Researcher: What surface of the target does the binder cover?

Modeller: Mainly a strand near the N-terminus, the helix that follows it and a neighbouring strand. The target is a peptidase S24/S26A/S26B/S26C domain-containing protein from Bacillota, possibly just one domain of it, and the design is an 89-residue minibinder. All structures and outcomes here are computed predictions, not laboratory measurements.

Researcher: Here is the target sequence: MKNTSYSEKDIVPIMEEVIKSGGSCKLRVTGYSMNPTLRHLKDSVVLVSPQKRAPKKDEIVFIKRDTGKHVLHRIRKIINDECFIMNGDAQMWTEIVRFDQVIGVAESFYRDDKLISCDSKRYKIYMKLWVLCKPIRPLIFRVASIVRKFKRK

And the starting design: DDDDEDEEDPDDPDLYVEQSPLLARVMKRRMPEKYDIYQRYDKIMARAPNMSPEQRELWDKLRRIIKRARRDPKALKRYLRIMSELDQQ

Predicted structure:
Amino acid sequence: MKNTSYSEKDIVPIMEEVIKSGGSCKLRVTGYSMNPTLRHLKDSVVLVSPQKRAPKKDEIVFIKRDTGKHVLHRIRKIINDECFIMNGDAQMWTEIVRFDQVIGVAESFYRDDKLISCDSKRYKIYMKLWVLCKPIRPLIFRVASIVRKFKRK
Amino acid sequence: DDDDEDEEDPDDPDLYVEQSPLLARVMKRRMPEKYDIYQRYDKIMARAPNMSPEQRELWDKLRRIIKRARRDPKALKRYLRIMSELDQQ
Repeated sequence: MKNTSYSEKDIVPIMEEVIKSGGSCKLRVTGYSMNPTLRHLKDSVVLVSPQKRAPKKDEIVFIKRDTGKHVLHRIRKIINDECFIMNGDAQMWTEIVRFDQVIGVAESFYRDDKLISCDSKRYKIYMKLWVLCKPIRPLIFRVASIVRKFKRK
Repeated sequence: DDDDEDEEDPDDPDLYVEQSPLLARVMKRRMPEKYDIYQRYDKIMARAPNMSPEQRELWDKLRRIIKRARRDPKALKRYLRIMSELDQQ
């Protein structure tokens, strides 16, 4: 199966119908907001219905913003039965969105062509460690940048 | 109206989605003409070595308009006319 490039306005309604009918969609990640978990044009997510996989804390969700644009981010905190806080794994700022904006929830993802379940123990441990490291993320990114410079030499 | 080009609309960026039988069936039902564009995109952008000069001219016209045909009804109509003309050759 190959990934085809679609206009967002064309493909998102199709994805919604596929997902509502019980199917899944494999979406290639674009942008850098989910680094290091999901990398731009390298990794893909498998999205399923929020009725199949509940949009709970730490789940990755595909969201339609009020601007009409779409984003793939992680739920950080449930506020109430109407809305939640989310952001990308690389972002320090957050955003409030409603549950009715959720198009799909990630059940698995592909990294280096390997399928990783969002229920796997290794992924859950990584996710908890990444949350615990939130106060030192700026330092972690700075160190990673320096290490990359040394590897290029 | 030959410009063209396939400039990405900042309000309608591209998404990359794996085609599946279900996704293809839904798209064919909801937007059959655009479905044809999406199914033929790689073939039209690929090299076409075994064509007459007349066919090649039509093929080159398709290449220039195919991305715009996804977004512009006039370009879609032109795409469909050129495809019909190619099928007759």

How do they fit together?

Modeller: The binder's strand, residues 14 to 18, makes backbone hydrogen bonds with target T4 and Y6 on one side and K26 and R28 on the other. Its first helix lies against target I11, I14, E17 and V18, while its second reaches D10. This design is our initial template, the running best against which each candidate is compared.

Researcher: What happens with D14F, E18V, R29G and D42K?

Modeller: Predicted affinity decreases sharply, and the model cannot place the binder reliably. In the template, strand residues D14 and E18 contact target S5 and K26, while helical R29 and D42 form salt bridges with target E17 and K2. The edits remove all four charged groups, and K42 could repel K2. No single edit can be blamed.

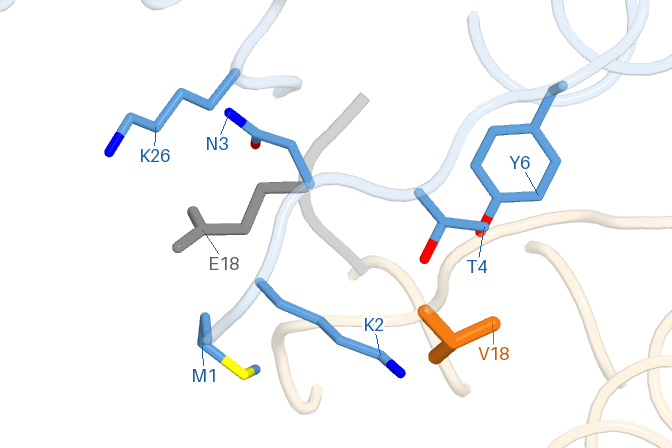
Binder edit E18V, overlaid on the template's pose near target N3 and K26, with the old side chain gray, the new one orange and target residues blue. Each close-up shows one of several predicted models, with close polar atoms joined by dashes; the text counts only contacts that most of the models share.

Researcher: How about P10D, Q19S, P21K and R70E?

Modeller: These are predicted to impair binding. Just past the binder's strand, Q19 hydrogen-bonds to target T4 and Y6, but the shorter serine reaches only T4. E70, in the third helix, brings a negative charge close to target D10. Both changes could contribute. The new residues at 10 and 21 make no lasting contact, and binder D12 loses its bonds to the backbone of target E8 and K9.

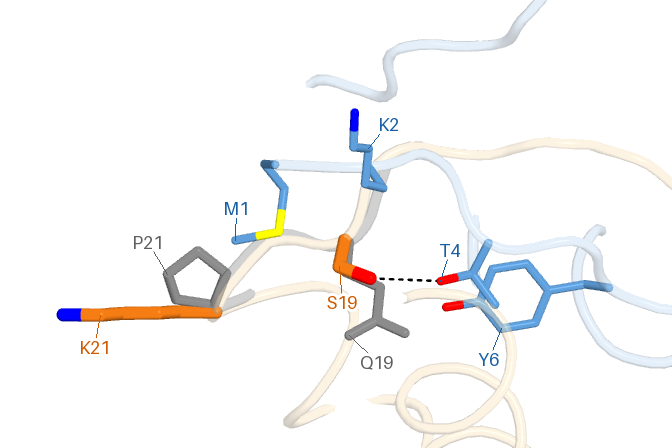
Binder edits Q19S and P21K, with target K2, T4 and Y6.

Researcher: And D14S, Y16S, V17N and E18I, all in the strand?

Modeller: A large decrease in predicted affinity follows, with no dependable pose. Template Y16 rests against target S5, R28, T30 and L41, and V17 against Y6 and I11. Serine and asparagine offer less nonpolar surface and favor strands less, so the pairing may suffer, though the edits at 14 and 18 could matter too.

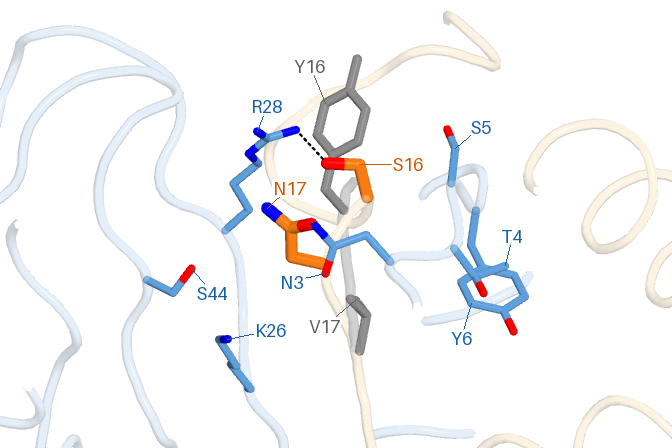
Binder edits Y16S and V17N, with target T4, S5, Y6 and R28.

Researcher: What do E18V and R30K do?

Modeller: They are predicted to impair binding. The binder shifts, and V18 sits against target I11, M15 and C25 instead of bonding to N3 and K26. In the first helix, K30 still touches target I14 and E17 but lacks arginine's salt bridge and its bond to the P13 backbone. Valine may be drawn toward the hydrophobic patch at the expense of the original strand pairing.

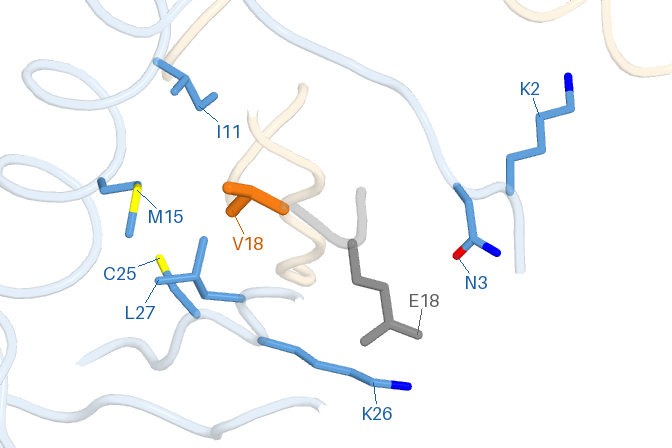
Binder edit E18V, with target N3, I11, M15, C25 and K26.

Researcher: Suppose the strand takes L15F and V17F.

Modeller: Predicted affinity decreases. Both positions keep their backbone bonds. F15 gives up target I11 and reaches L27, F62 and H70, while F17 adds M15, C25 and L27 to valine's contacts. Wider contact does not ensure a better fit, and two rings converging on target L27 may crowd each other.

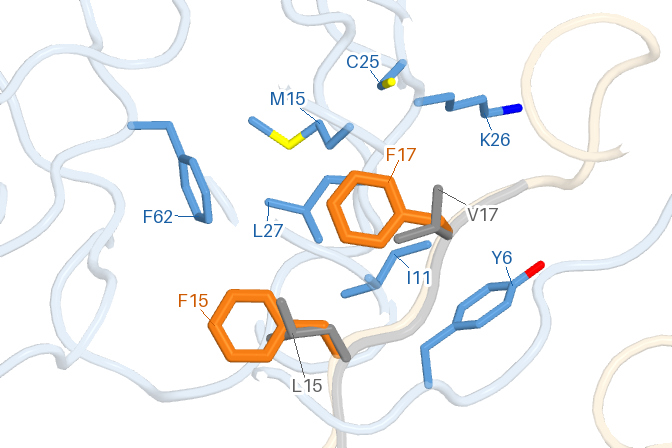
Binder edits V17F and L15F, with target I11, M15, L27 and F62.

Researcher: What about D9Y, D11Q, D12K and E18I?

Modeller: This candidate is predicted to impair binding. In the loop before the strand, binder D12 hydrogen-bonds to target S7 and the backbone of E8 and K9, and lysine loses all of that. Aspartate suits the start of a helix, where backbone NH groups need acceptors, so this is a plausible cause. Y9 and Q11 find no stable partner, and I18 keeps the backbone bond to target K26 but not to N3.

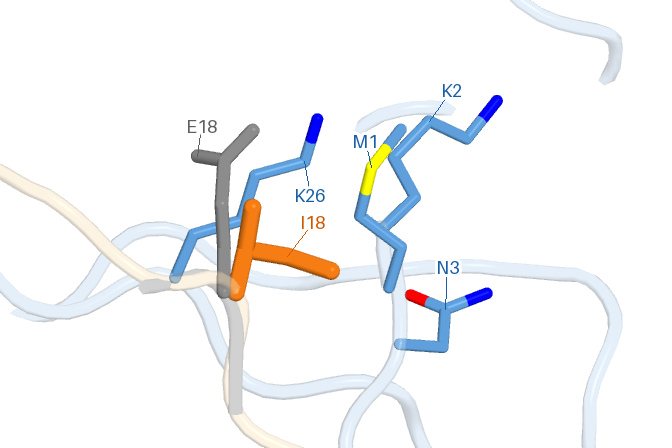
Binder edit E18I, with target N3 and K26.

Researcher: How does a candidate with L15N, Y38S, D42Q and R71S fare?

Modeller: Predicted affinity decreases steeply, leaving no trustworthy pose. Binder L15 normally nestles against target E8 and I11. From the second helix, Y38 covers target Y6 and hydrogen-bonds to S7 and D10, and D42 pairs with K2. R71 only grazes S7. Losing the leucine and tyrosine probably costs most, though the edits are not separated.

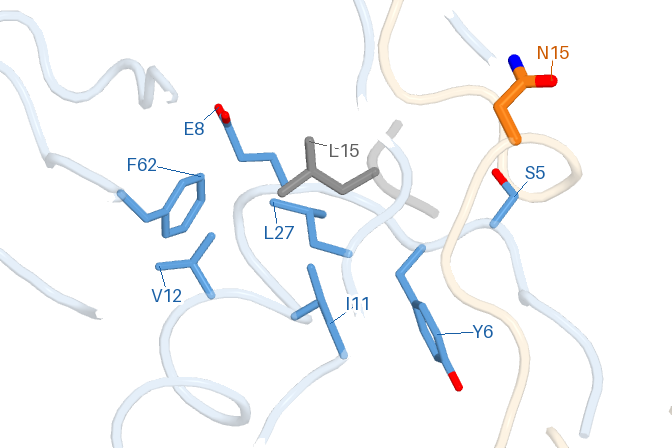
Binder edit L15N, overlaid on the template's pose near target Y6, E8 and I11.

Researcher: And Y16E, V17F, V26L and R30K?

Modeller: Predicted affinity is about unchanged, so the template stays. E16 keeps the backbone bond to target R28 and trades much of tyrosine's packing for a salt bridge with it and a hydrogen bond to N3. F17 again reaches target M15, C25 and L27. L26 covers the same residues as valine, and K30 holds the E17 salt bridge this time. Since V17F and R30K are tolerated here, suspicion falls more on their earlier partners, L15F and E18V, although gains could be masking losses.

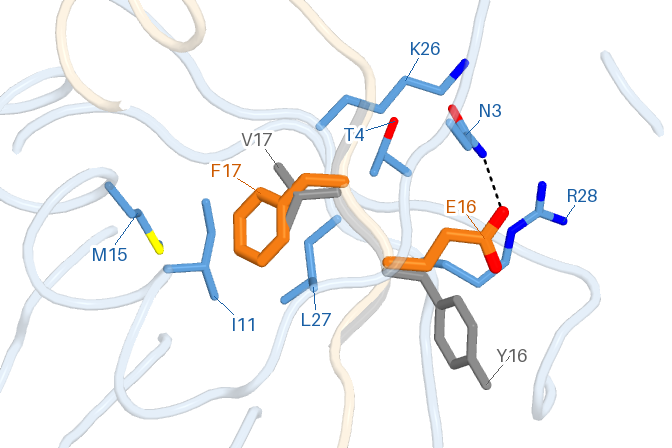
Binder edits V17F and Y16E, with target N3, M15, L27 and R28.

Researcher: What comes of L22Q and R71W?

Modeller: The pair is predicted to improve binding and becomes the template. In the first helix, Q22 leans on target V18 as leucine does, and its polar tip may suit the edge of the interface. W71, in the third helix, only brushes target S5, S7 and D10. Elsewhere, binder L15 gains target L27, E18 forms a salt bridge with K26, and D12 is no longer close to the like-charged E8. The benefit may be indirect, and neither edit can claim it alone.

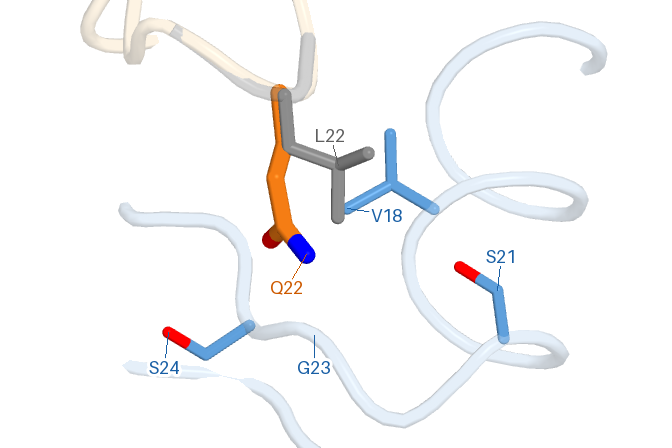
Binder edit L22Q, with target V18, S21 and G23.

Researcher: What about K67R and Q88A on that template?

Modeller: Predicted affinity decreases. K67, in the third helix, grazes target S5, while arginine has no lasting contact. Position 88, in the fourth helix, has none either way. The salt bridge from binder E18 to target K26 disappears, but the contacts offer no clear explanation.

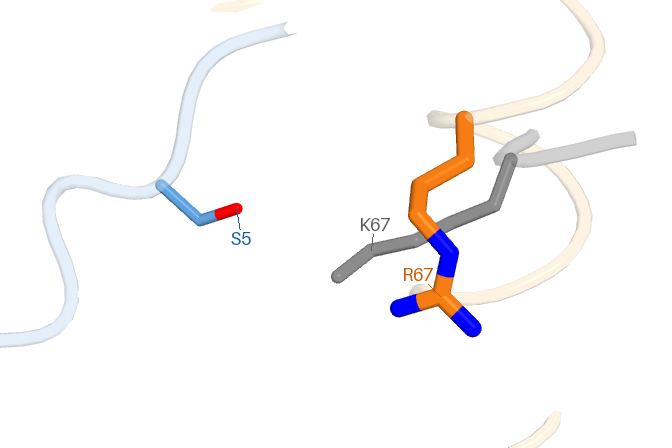
Binder edit K67R, with target S5.

Researcher: And K61R, I66R, D87E and Q88A?

Modeller: Predicted affinity increases, and all four are carried into the new template. Where I66 makes no stable contact, R66 reaches from the third helix to hydrogen-bond with both the side chain and backbone of target S5. That makes it the likeliest contributor, though it is never tested alone. The other three positions stay off the target. Binder V17 also gains target M15. The E18 salt bridge disappears here too, so it seems dispensable.

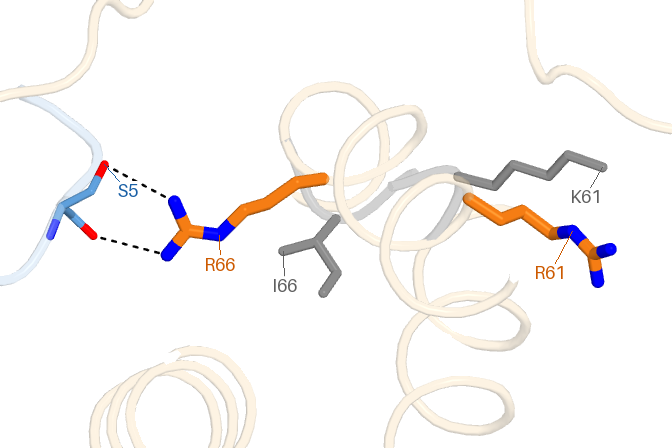
Binder edits I66R and K61R, with target S5.

Researcher: What is the effect of E18W and M27V?

Modeller: They are predicted to impair binding severely, and no reliable pose emerges. Binder E18 lies along target N3 and K26, and M27 extends from the first helix onto Y6 and I14. Tryptophan may disturb the strand's end, while the short, branched valine may leave a gap and weaken the helix.

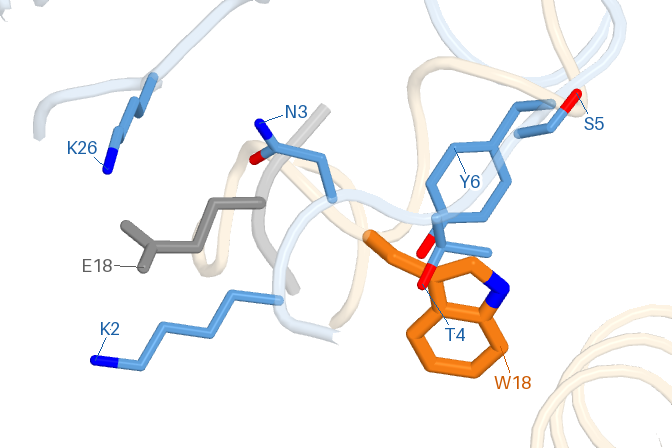
Binder edit E18W, overlaid on the template's pose near target N3, T4 and K26.

Researcher: How about M45Q and K67R?

Modeller: There is little change in predicted affinity, and the template stands. Neither position, in the second and third helices, holds on to the target before or after. Binder L23 gains target I14, while Q19 loses its bond to Y6.

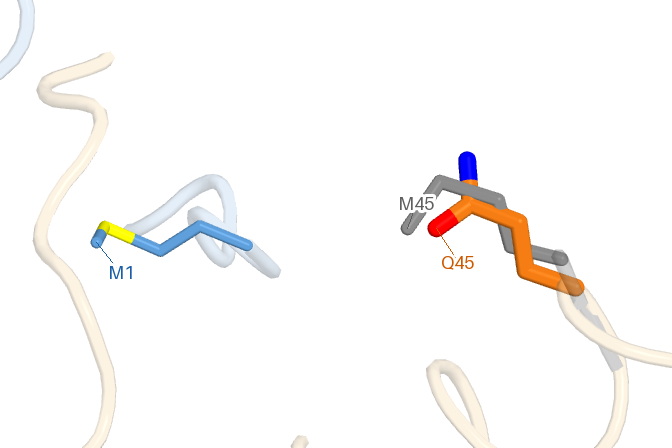
Binder edit M45Q, with target M1.

Researcher: And E5T with K67R?

Modeller: Predicted affinity again holds about level, so these are not kept. Position 5, in the binder's acidic N-terminal stretch, stays off the target, as does 67. Binder E18 loses its bond to target N3 at no evident cost. K67R appears tolerated on this template.

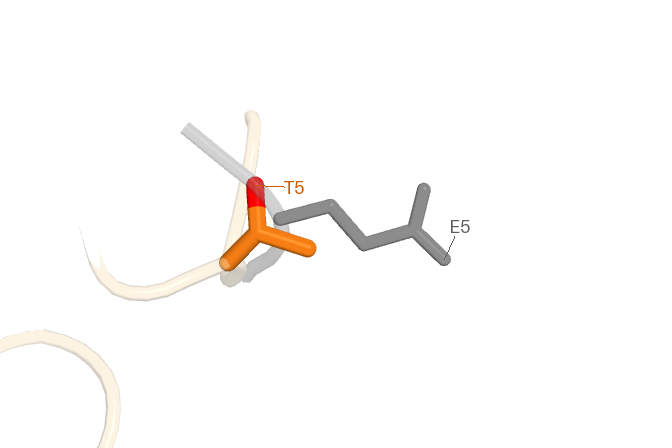
Binder edit E5T, with no target residue near enough to be drawn.

Researcher: What do D11S and K34R do?

Modeller: They leave predicted affinity essentially the same, and the template is retained. Loop position 11 only skims the target with either residue. In the second helix, R34 reproduces lysine's packing and salt bridge with target D10, suggesting that either positive side chain serves.

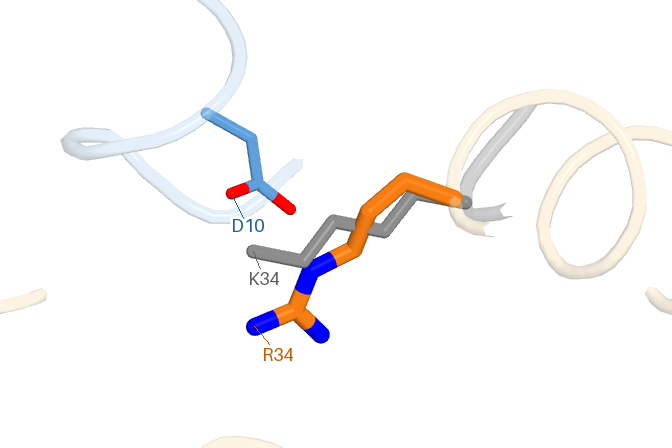
Binder edit K34R, with target D10.

Researcher: What about D14E and L23Y?

Modeller: Predicted affinity decreases greatly. Binder E14 keeps the hydrogen bond to target S5 and adds packing on S5 and Y6. In the first helix, Y23 contacts target I14 rather than leucine's partner, I11. Binder D12 also loses its hold on target E8 and K9. The ring may fit poorly between the helices, or the longer glutamate may displace the loop.

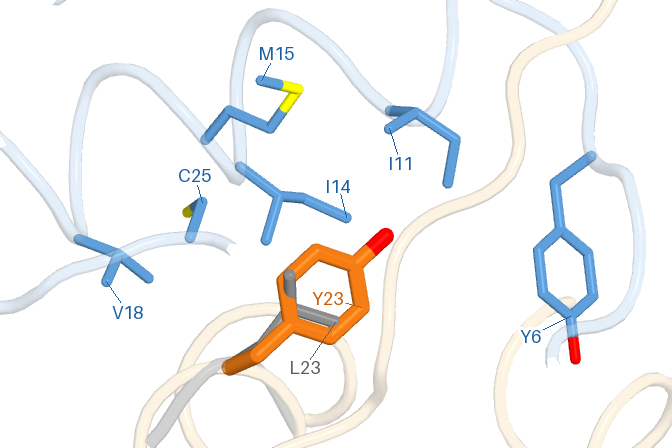
Binder edit L23Y, with target Y6, I11, I14 and V18.

Researcher: And D14M with L15A?

Modeller: These are predicted to impair binding substantially. M14 lies against target S5, Y6 and S7 but loses the hydrogen bond to S5. A15 keeps its backbone bond to target Y6, yet loses leucine's packing on E8, I11 and L27. Backbone pairing apparently cannot make up for these side-chain changes.

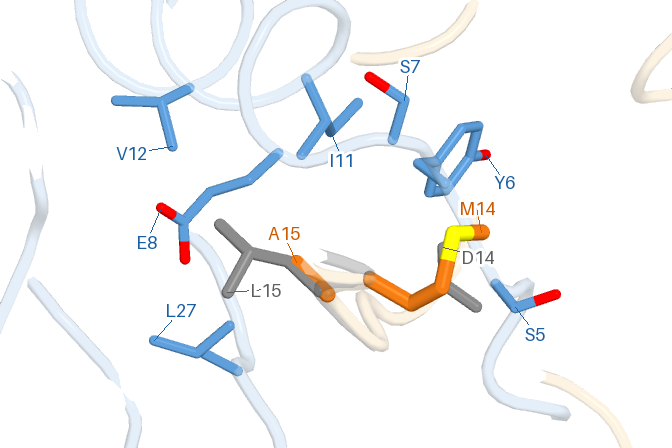
Binder edits L15A and D14M, with target S5, Y6, I11 and L27.

Researcher: Which design comes out best overall?

Modeller: The template carrying L22Q, K61R, I66R, R71W, D87E and Q88A. Its predicted affinity is far above the starting design's, and its interface is modelled with confidence.

Its sequence is: DDDDEDEEDPDDPDLYVEQSPQLARVMKRRMPEKYDIYQRYDKIMARAPNMSPEQRELWDRLRRIRKRARWDPKALKRYLRIMSELEAQ

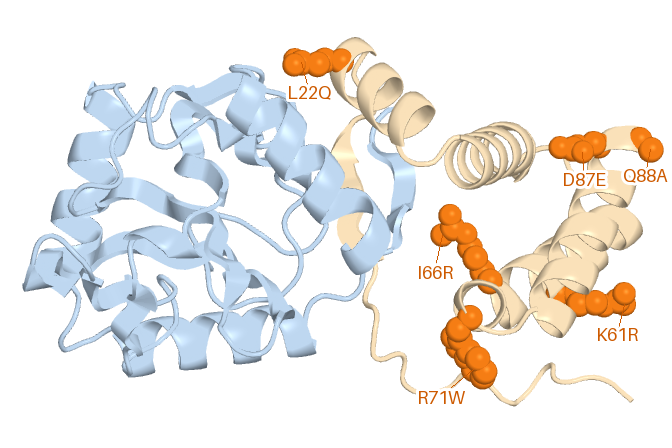
The final complex, with the target pale blue, the binder pale orange and side chains that differ from the start as orange spheres.

Researcher: So what does this target want from a binder?

Modeller: The predictions favor a strand paired with target T4, Y6, K26 and R28, with leucine at binder position 15 and a hydrophobic residue at 17 covering target I11. Position 16 accommodates tyrosine or, in one combination, glutamate. Aliphatic side chains at 23, 26 and 27 cover the target helix, and Y38 lies over target Y6.

Around that core, they favor D12 at the start of the target helix, D14 and R66 bonding to target S5, E18 beside K26, and positive residues at 29, 30 and 34 facing target E17 and D10.

They disfavor replacing L15, putting hydrophobic residues at 18, adding a ring at 23 or bringing negative charge near target D10, and every candidate that alters D14 is predicted to bind far more weakly. Because edits always come in groups, these preferences are inferences. The predicted gains come from preserving the core and editing its periphery.